# Reading a minibinder interface, substitution by substitution: an NlpC/P60 domain-containing protein

The target is an NlpC/P60 domain-containing protein from Chromatiaceae.

Target sequence: MLMLVSGCSGVGSREDGGDAGRRADLVLAGLSLIGSPYVYGGESPREGFDCSGLTFYAHHRVGVSIPRTAKAQKKASRPIPIDRLRSGDMVFFKTAPGVYHVGLMVDRERFVHASSSRSRVRLARLNTPYWRAHYLGAGTYLN

Starting binder, a minibinder: MTERVKELVREQFKELAKNYSDEGQREAAEREARELRREGVSADELLEAVLEVAESYSDSIDNPDIVSRIYKFFVALYELLRRAQ

Predicted complex (target, then binder):
Amino acid sequence: MLMLVSGCSGVGSREDGGDAGRRADLVLAGLSLIGSPYVYGGESPREGFDCSGLTFYAHHRVGVSIPRTAKAQKKASRPIPIDRLRSGDMVFFKTAPGVYHVGLMVDRERFVHASSSRSRVRLARLNTPYWRAHYLGAGTYLN
Amino acid sequence: MTERVKELVREQFKELAKNYSDEGQREAAEREARELRREGVSADELLEAVLEVAESYSDSIDNPDIVSRIYKFFVALYELLRRAQ
């Protein structure tokens, strides 16, 4: 009698059944990129990341397609009120006229982002004078 | 318990900055996961400690490859601990 090697039956018939695990995986993908260099237009570990390239790549790692620019990422996301912000949500900023920035929340206080001023992917705290002053909103592509 | 976990994380940051190989890192992560399980440390407690310690250490390390390897270690450790919970 041939022994059957049973693999996973796969995910369920609906995408929302895996979103809790996908959210954790998204956060871990972002954390694993800390230390990567900031590179304008970058969207891969090999070349480095800009702010929206980081979030673009991390979402791709978990099977979620999002727009490439920070402005488009905000526009297409499902809005999240700041008092319901949690790990895996995206936070958006307007740091100068026409200049948009994005990060990925890793807990209720901190986000990971590609920082041009620090020349690397790093952590930052949302509730600081600078980030509060530039806060534009939050959003998500997960359920 | 939180301060004890933070001290463990600080010591691992120092060790990984000095000595690194992919094979040794995986083995160390499995060993540390077993130890943290024995002490009753949750994956969430580990993550909190890592994020607090990492803010001070990751900015002081200029080599991005070293920083990346340190975070990859803690991601692996978190996964091992989370799956056991």
């Amino acid at each position: 009698m041939l022994m059957l090697v049973s693999g996973c039956s796969g995910v369920g018939s609906r995408e929302d059944g895996g979103d809790a695990g996908r959210r954790a995986d998204l956060v871990l993908a972002g954390l694993s990129l800390i230390g990567s260099p900031y590179v304008y237009g970058g969207e891969s570990p090999r070349e480095g990341f800009d702010c929206s390239g980081l979030t673009f790549y991390a979402h791709h790692r978990v099977g979620v397609s999002i727009p490439r620019t920070a402005k488009a990422q905000k526009k297409a996301s499902r809005p999240i009120p700041i008092d319901r912000l949690r790990s895996g949500d995206m936070v958006f900023f307007k740091t100068a006229p026409g200049v948009y920035h994005v990060g990925l929340m890793v807990d209720r206080e901190r986000f990971v982002h590609a920082s041009s001023s620090r020349s690397r992917v790093r952590l930052a705290r949302l509730n600081t004078p600078y980030w509060r002053a530039h806060y534009l909103g939050a959003g998500t592509y997960l359920n | 318990m939180t301060e004890r976990v933070k001290e463990l994380v600080r010591e691992q940051f120092k060790e990984l900055a000095k000595n690194y190989s992919d094979e040794g890192q995986r083995e160390a992560a499995e060993r540390e996961a077993r130890e943290l399980r024995r002490e009753g440390v949750s994956a969430d407690e580990l993550l909190e400690a890592v994020l607090e310690v990492a803010e001070s250490y990751s900015d002081s390390i200029d080599n991005p490859d070293i920083v990346s390897r340190i975070y990859k270690f803690f991601v692996a450790l978190y996964e091992l601990l989370r799956r056991a919970q």

Every structure and every outcome below is computed from modelled complexes of binder and target; none is measured.

## Helices 3 and 4 beside the target's leucines

The first step makes two substitutions in the starting design, Leu47Met/Tyr71Phe. Together they are predicted to be beneficial, and the pair is carried forward as the running best. On binder helix 3, Leu47 only grazes target Leu31 and Val106, while Met47 settles against Leu31. On helix 4, both Tyr71 and Phe71 rest on target Ile34. A likely reason is that phenylalanine keeps the aromatic ring but drops a polar hydroxyl beside a nonpolar neighbour. The step cannot say which substitution matters more.

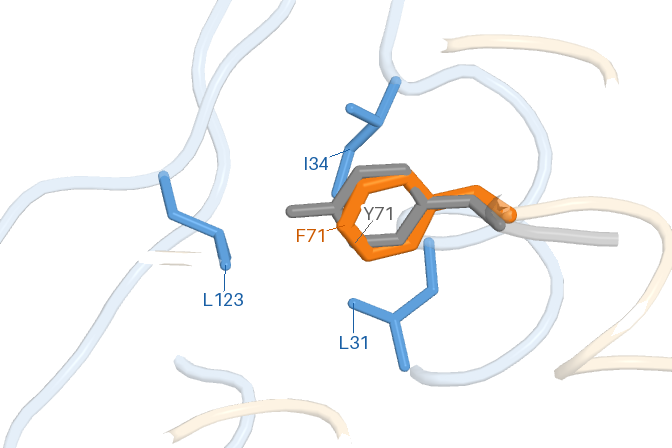
Binder Tyr71Phe, with the old side chain in gray, the new one in orange, and target residues Leu31, Ile34 and Leu123 in blue. In every panel, a dashed line is a polar contact in that particular model; the discussion ignores those that don't recur across predictions.

The next step adds Tyr57Leu/Glu79Lys. The result is a better predicted binder than the running best, and it takes that place. Position 57, on helix 3, has no steady contact with the target before or after. On helix 4, Glu79 lies against target Leu28 but also close to Asp25, which carries the same negative charge. Lys79 keeps the Leu28 contact, and its positive charge probably suits Asp25 better. That makes position 79 the easier one to explain, though the two substitutions were not separated.

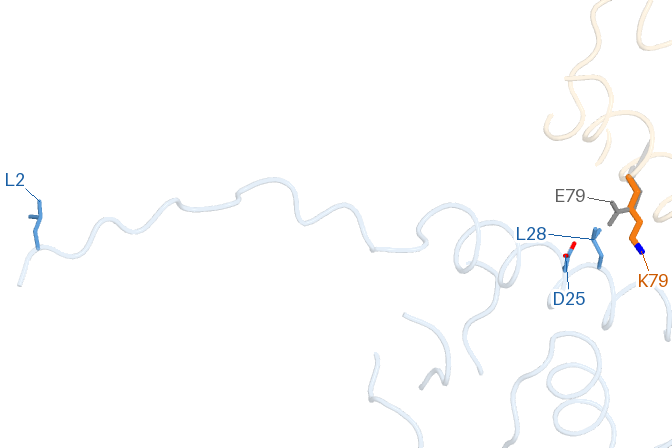
Binder Glu79Lys, shown with target residues Leu2, Asp25 and Leu28.

Thr2Ala/Ala84Leu changes one residue near each end of the binder, in helices 1 and 4. It is predicted to be neutral, so the running best stays as it was. None of the old or new side chains has a steady contact with the target. Binder Ser68 gains a contact with target Gly35, but this brings no predicted benefit. Substitutions this far from the interface plausibly have little to act on.

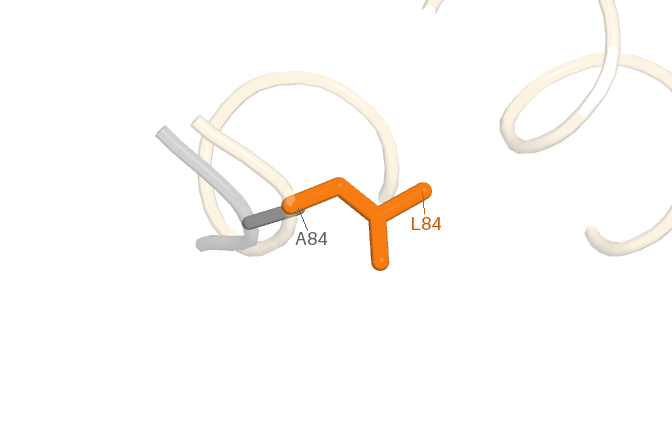
Binder Ala84Leu, where no target residue is close enough to be drawn.

## Helix 3 and the target's arginines

Leu51Ala/Lys79Gln comes next. Predicted binding is much weaker, and the pair is dropped. In the running best, binder Leu51 on helix 3 nestles against target Leu31, Val106 and Asp107. Ala51 makes only faint contacts, and Gln79 has a looser hold on Leu28 than Lys79 had. Met47 and Phe71 pick up new leucine contacts, while Val75 loses Leu31. The shorter alanine probably leaves a nonpolar site poorly filled, but Lys79Gln may share the blame.

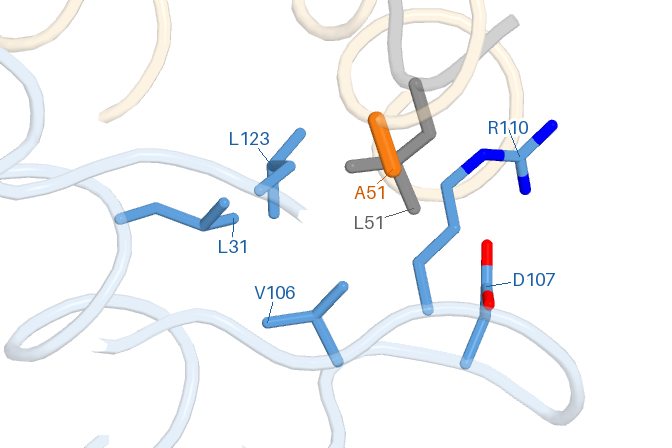
Binder Leu51Ala, shown with target residues Leu31, Val106, Asp107, Arg110 and Leu123.

Ser58Lys/Lys79Gln pairs the same glutamine with a different partner. It is computed to be unfavorable, and the running best is kept. The backbone of binder Ser58, on helix 3, hydrogen-bonds to target Arg120; with Lys58 only a slight contact remains. The backbone hydrogen bond from Ile61 to Arg120 also disappears, as does Leu51's contact with Leu31. Gln79 still rests on Leu28. One plausible cause is the lysine's positive charge arriving beside an arginine, although the loss of charge at position 79 could contribute.

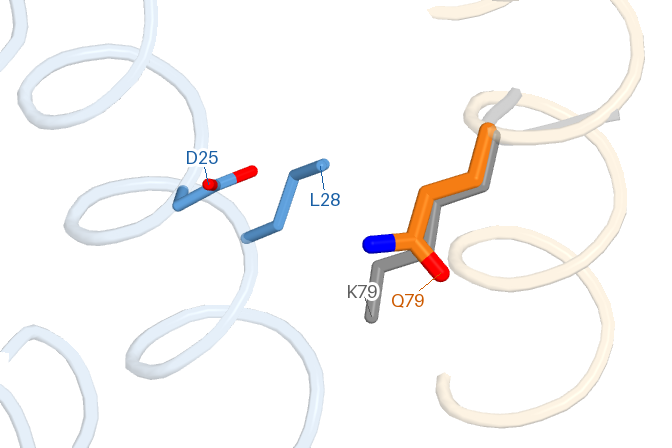
Binder Lys79Gln, shown with target residues Asp25 and Leu28.

Arg26Leu/Phe71Tyr alters helix 2 and returns tyrosine to position 71. This is a poorer predicted binder than the running best, which remains in place. Position 26 has no steady target contact with either residue. Phe71 touches both Ile34 and Leu123 of the target, whereas Tyr71 keeps only Ile34. The backbone hydrogen bond from Ser58 to Arg120 is lost too. The added hydroxyl may fit poorly among nonpolar side chains, which would agree with the first step, but here again Phe71Tyr is not tested alone.

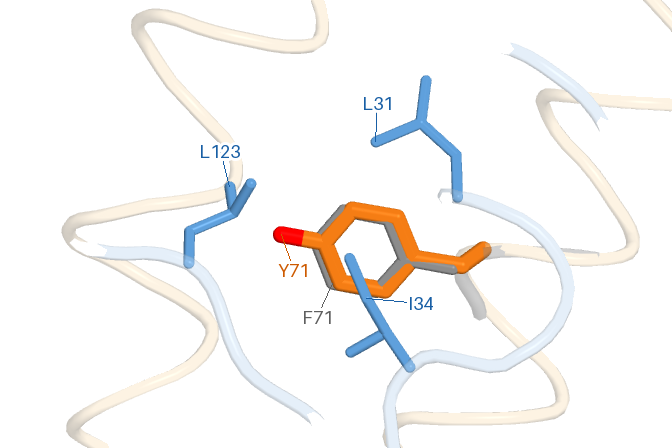
Binder Phe71Tyr, shown with target residues Leu31, Ile34 and Leu123.

Glu55Lys is a single substitution on helix 3. It is predicted to be strongly deleterious and is not kept. Glu55 forms salt bridges with target Arg110 and Arg125 and also lies against Leu123. With Lys55, the model no longer settles on a trustworthy arrangement of the two proteins, so there are no new contacts to interpret. Reversing the charge most likely turns two attractions into repulsions. Because nothing else changes, the predicted loss belongs to this position.

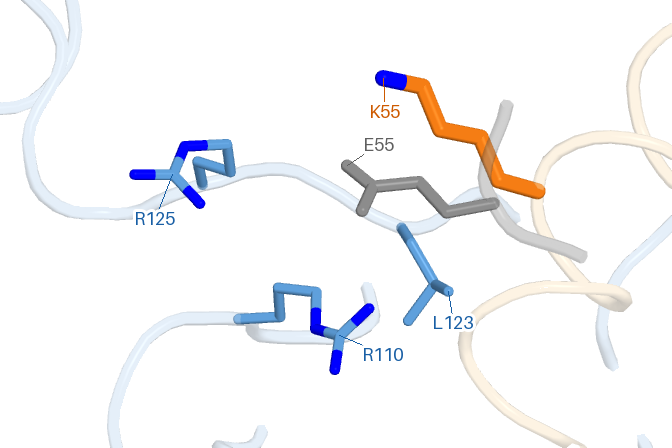
Binder Glu55Lys, shown with target residues Arg110, Leu123 and Arg125.

## Helix 4 along the target's leucines and Ile34

Glu52Val/Tyr78Trp touches helices 3 and 4 at once. It is expected to reduce affinity, and the running best stands. Glu52 only brushes target Arg110, and so does Val52. Trp78 keeps Tyr78's contact with Leu28 and adds Leu31. Elsewhere, however, Leu51 loses Leu31, the Ser58 backbone loses its hydrogen bond to Arg120, and Asp59 loses its salt bridge with Arg122. The bulkier tryptophan may disturb its surroundings, or the missing acid at position 52 may matter; the pair leaves this open.

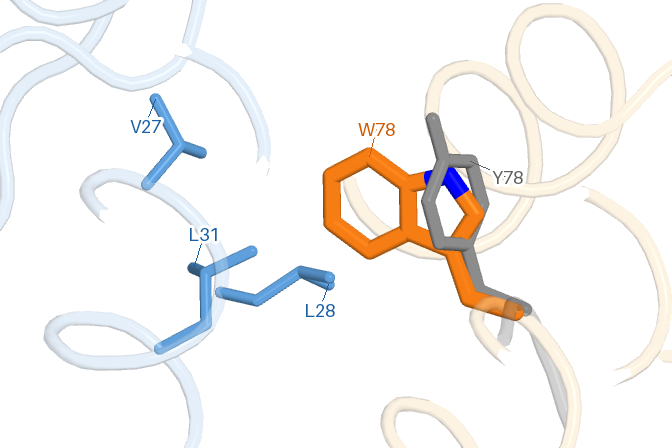
Binder Tyr78Trp, shown with target residues Val27, Leu28 and Leu31.

Ser68Asp/Phe71Leu changes two neighbours on helix 4. The predicted binding is far weaker, so neither substitution is carried forward. Ser68 lightly touches target Ser32, Ile34 and Gly35, while Asp68 reaches only Ser32. Leu71 holds on to Ile34 but not Leu123. Met47 gains Leu28, and Val75 loses Leu31. Both a charge placed near nonpolar Ile34 and the loss of an aromatic ring are plausible causes, and they cannot be told apart here.

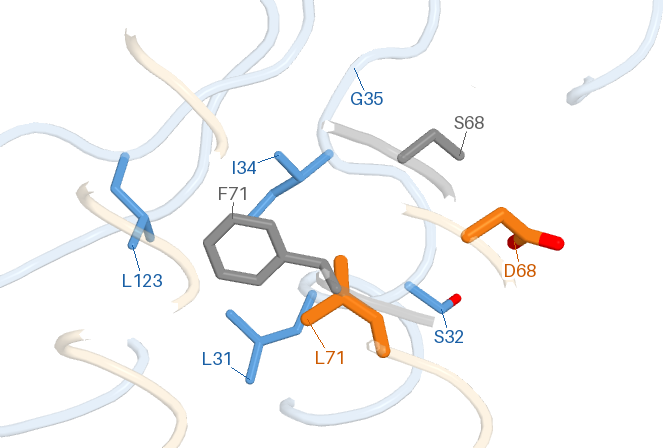
Binder Ser68Asp and Phe71Leu, shown with target residues Leu31, Ser32, Ile34, Gly35 and Leu123.

Glu52Trp/Phe71Leu repeats the leucine with another partner. Measured against the running best, it is predicted to be deleterious, and it is set aside. Trp52 has no steady contact, so even the faint touch on Arg110 goes. Leu71 again keeps Ile34 and loses Leu123. The whole binder shifts in the model: Met47 moves from Leu31 to Leu28, Val75 lets go of Leu31, and Ile61's backbone hydrogen bond to Arg120 is lost. Swapping an acid for a large nonpolar residue near an arginine is an unpromising exchange, but Phe71Leu may contribute as much.

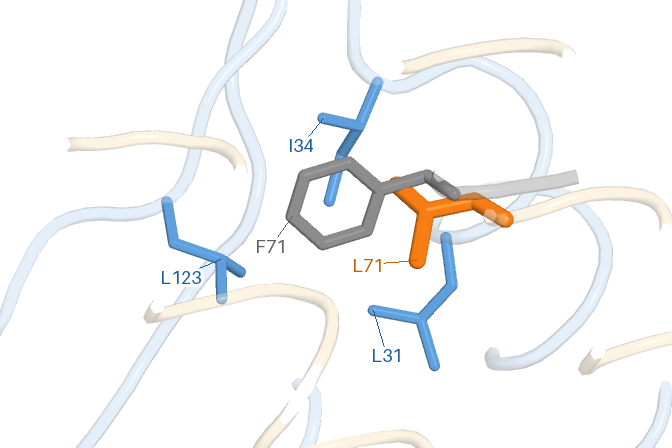
Binder Phe71Leu, shown with target residues Leu31, Ile34 and Leu123.

Val75Leu/Lys79Glu alters two more helix 4 positions. It is computed to be highly unfavorable, leaving the running best unchanged. Leu75 touches the same target residues as Val75, namely Leu28, Leu31 and Ser32. Glu79 still rests on Leu28 but puts a negative charge back beside Asp25. The binder also shifts its position. Repulsion between the two acids is the simplest explanation, though the extra bulk at position 75 could also play a part.

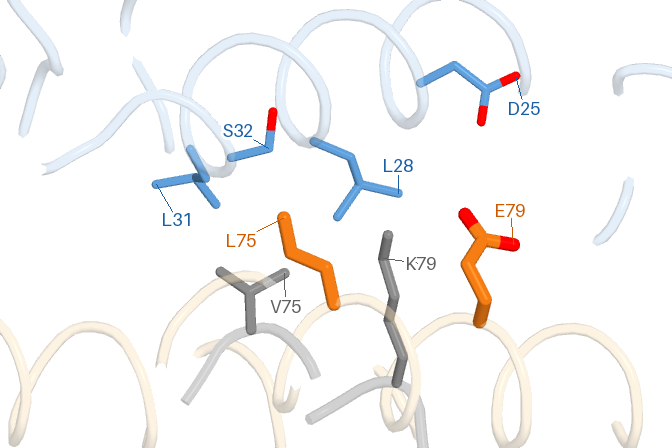
Binder Val75Leu and Lys79Glu, shown with target residues Asp25, Leu28, Leu31 and Ser32.

## Helix 3 and the loop that follows

Ala54Gly is made alone, on helix 3. It is predicted to be beneficial and becomes part of the running best. Neither Ala54 nor Gly54 has a steady contact with the target, so the contacts do not explain the gain. Glycine usually makes a helix more flexible, which makes the result harder still to rationalize. It is best taken as a prediction without a clear cause.

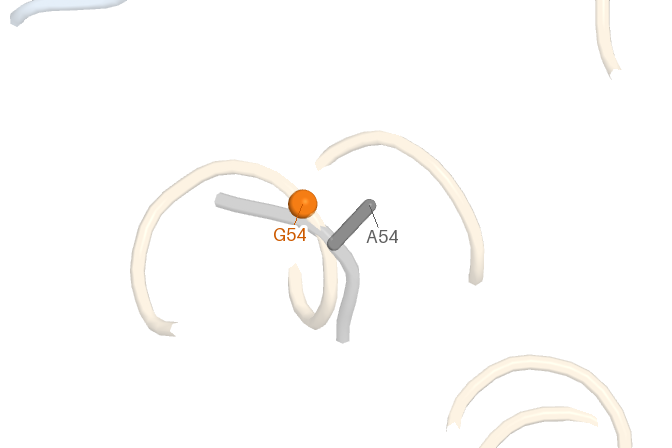
Binder Ala54Gly, where no target residue is close enough to be drawn.

Asn63Asp, also alone, sits in the loop between helices 3 and 4. Its predicted effect is neutral, and the running best keeps Asn63. The asparagine has no steady target contact; the aspartate comes only faintly near Arg120. Opposite charges should attract, but so slight a contact probably contributes little.

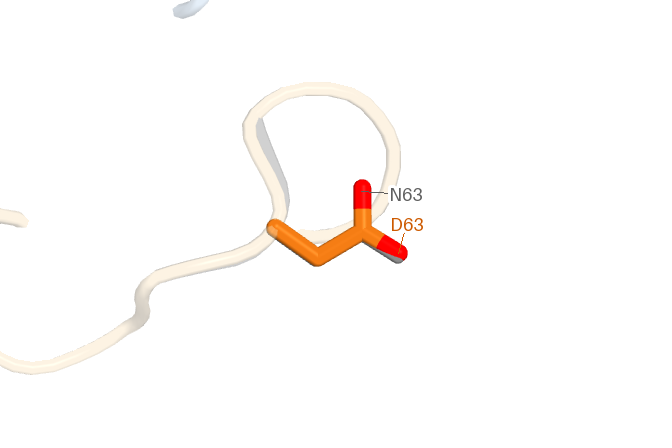
Binder Asn63Asp, where no target residue is close enough to be drawn.

## Aromatic residues of helix 4 and acids of helix 3

Phe71Leu/Tyr78Ile replaces two aromatic residues on helix 4. Predicted binding is much weaker than for the running best, which is retained. Leu71 once more keeps Ile34 without Leu123, and Ile78 still rests on Leu28. On helix 3, Glu55 loses its close packing with Arg110 and Arg125, and Ile61's backbone hydrogen bond to Arg120 goes as well. Losing two broad aromatic rings from a nonpolar surface is a reasonable explanation, with the share of each unknown.

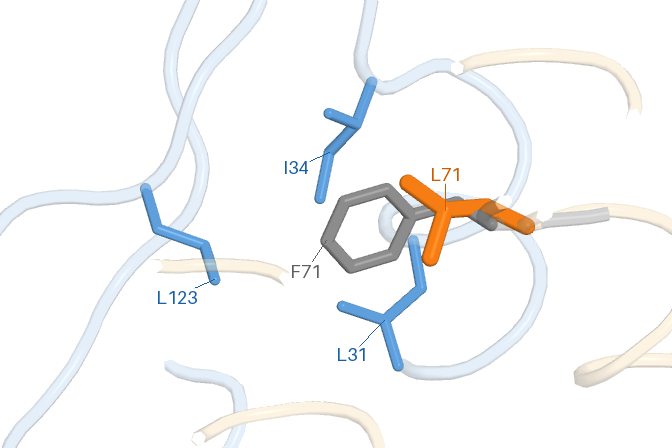
Binder Phe71Leu, shown with target residues Leu31, Ile34 and Leu123.

Glu30Arg/Glu52Asp changes helix 2 and helix 3. The outcome is predicted to be neutral, and the running best does not change. Position 30 has no steady contact either way. Asp52 forms a salt bridge with target Arg110, where Glu52 only brushed it, and Leu51's backbone gains a hydrogen bond to the same arginine. Meanwhile Glu48 gives up its own salt bridge with Arg110, along with its uneasy closeness to Asp107. One acid seems to take over from another, which may be why little is gained.

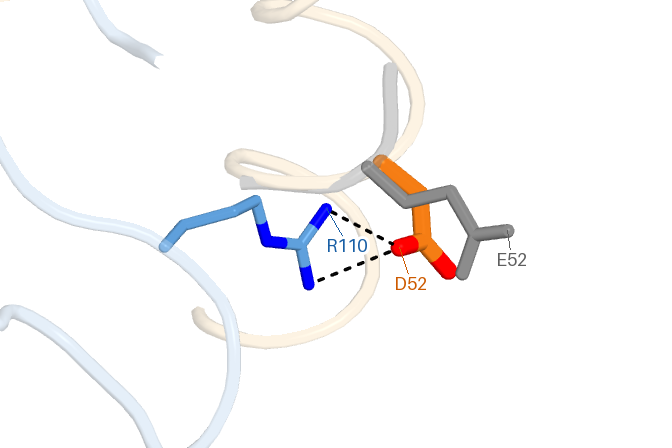
Binder Glu52Asp, shown with target residue Arg110.

Ser21Thr/Glu52Asp keeps the aspartate but moves the other substitution to a loop. It too is about as good a predicted binder as the running best, and is not adopted. Position 21 makes no steady target contact. Around Arg110 the same exchange appears: Asp52 gains the salt bridge, Leu51's backbone gains its hydrogen bond, and Glu48 loses its bridge. The repetition supports the idea that the two acids substitute for one another.

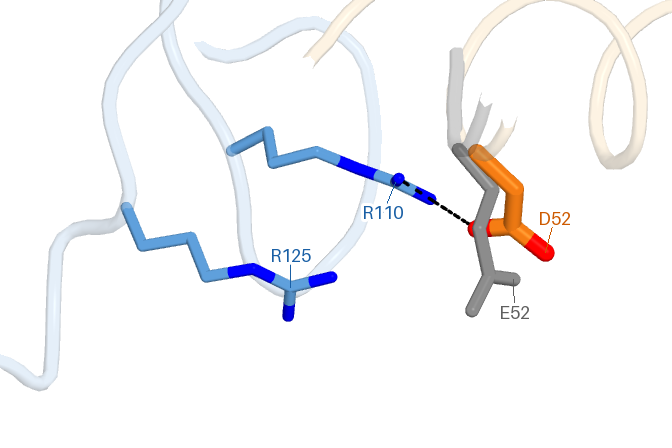
Binder Glu52Asp, shown with target residues Arg110 and Arg125.

Glu48Lys/Gly54Glu places both substitutions on helix 3. The pair is expected to reduce affinity greatly, and it is rejected. Glu48 has a salt bridge with target Arg110 despite lying near Asp107; Lys48 has no steady contact. Glu54 newly touches Leu123. Other contacts vanish: Leu51 with Asp107, Glu55 with Arg110, and Lys72's side-chain hydrogen bond to the backbone of Ser32. Putting a positive charge near Arg110 is a likely problem, but a charged Glu54 against a leucine could be another.

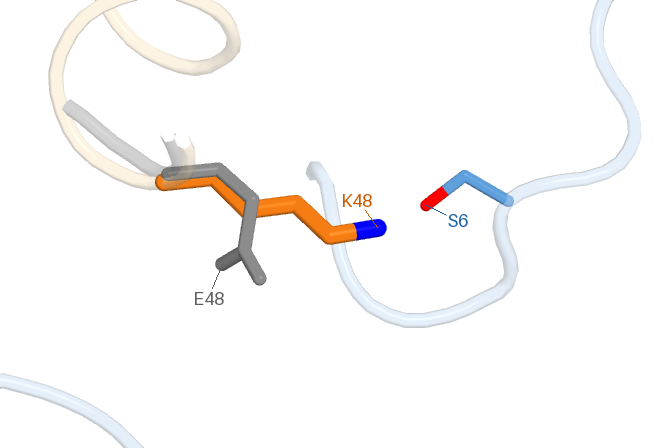
Binder Glu48Lys, with the old binder laid onto the new pose and target residue Ser6 drawn.

## The whole interface and what it favors

The overall best design carries Leu47Met, Ala54Gly, Tyr57Leu, Tyr71Phe and Glu79Lys, and is a far better predicted binder than the starting design.

Best design: MTERVKELVREQFKELAKNYSDEGQREAAEREARELRREGVSADELMEAVLEVGESLSDSIDNPDIVSRIFKFFVALYKLLRRAQ

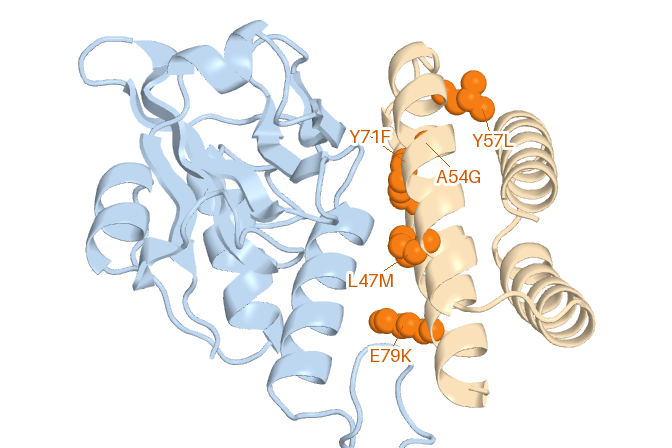
The whole complex, with the target in pale blue, the binder in pale orange, and the side chains that differ from the start as orange spheres.

The predictions favor a binder with two kinds of surface. Helix 3 should face the target's arginines with acids. Glu55 has the clearest support, since reversing its charge alone is predicted to be so harmful. An acid at 48 or 52 can serve Arg110, and Asp59 pairs with Arg122. Ser58 and Ile61 offer backbone hydrogen bonds to Arg120, and a lysine at 58 is best avoided.

Alongside these, nonpolar side chains should cover the target's leucines, Val106 and Ile34: Met47, Leu51, Phe71 and Val75, with Tyr78 on Leu28. At 71, phenylalanine is favored; every leucine or tyrosine tried in its place loses Leu123 and is predicted to bind less well, though always with a second substitution present. Lys79 suits the neighbourhood of Asp25 better than glutamate appears to, with the same caution about paired changes.

Avoid positive charge near the arginines, negative charge near Asp25, and a cut-back side chain at 51. Substitutions without steady target contacts are often neutral, but Ala54Gly shows that a predicted gain can also arise where the contacts offer no explanation.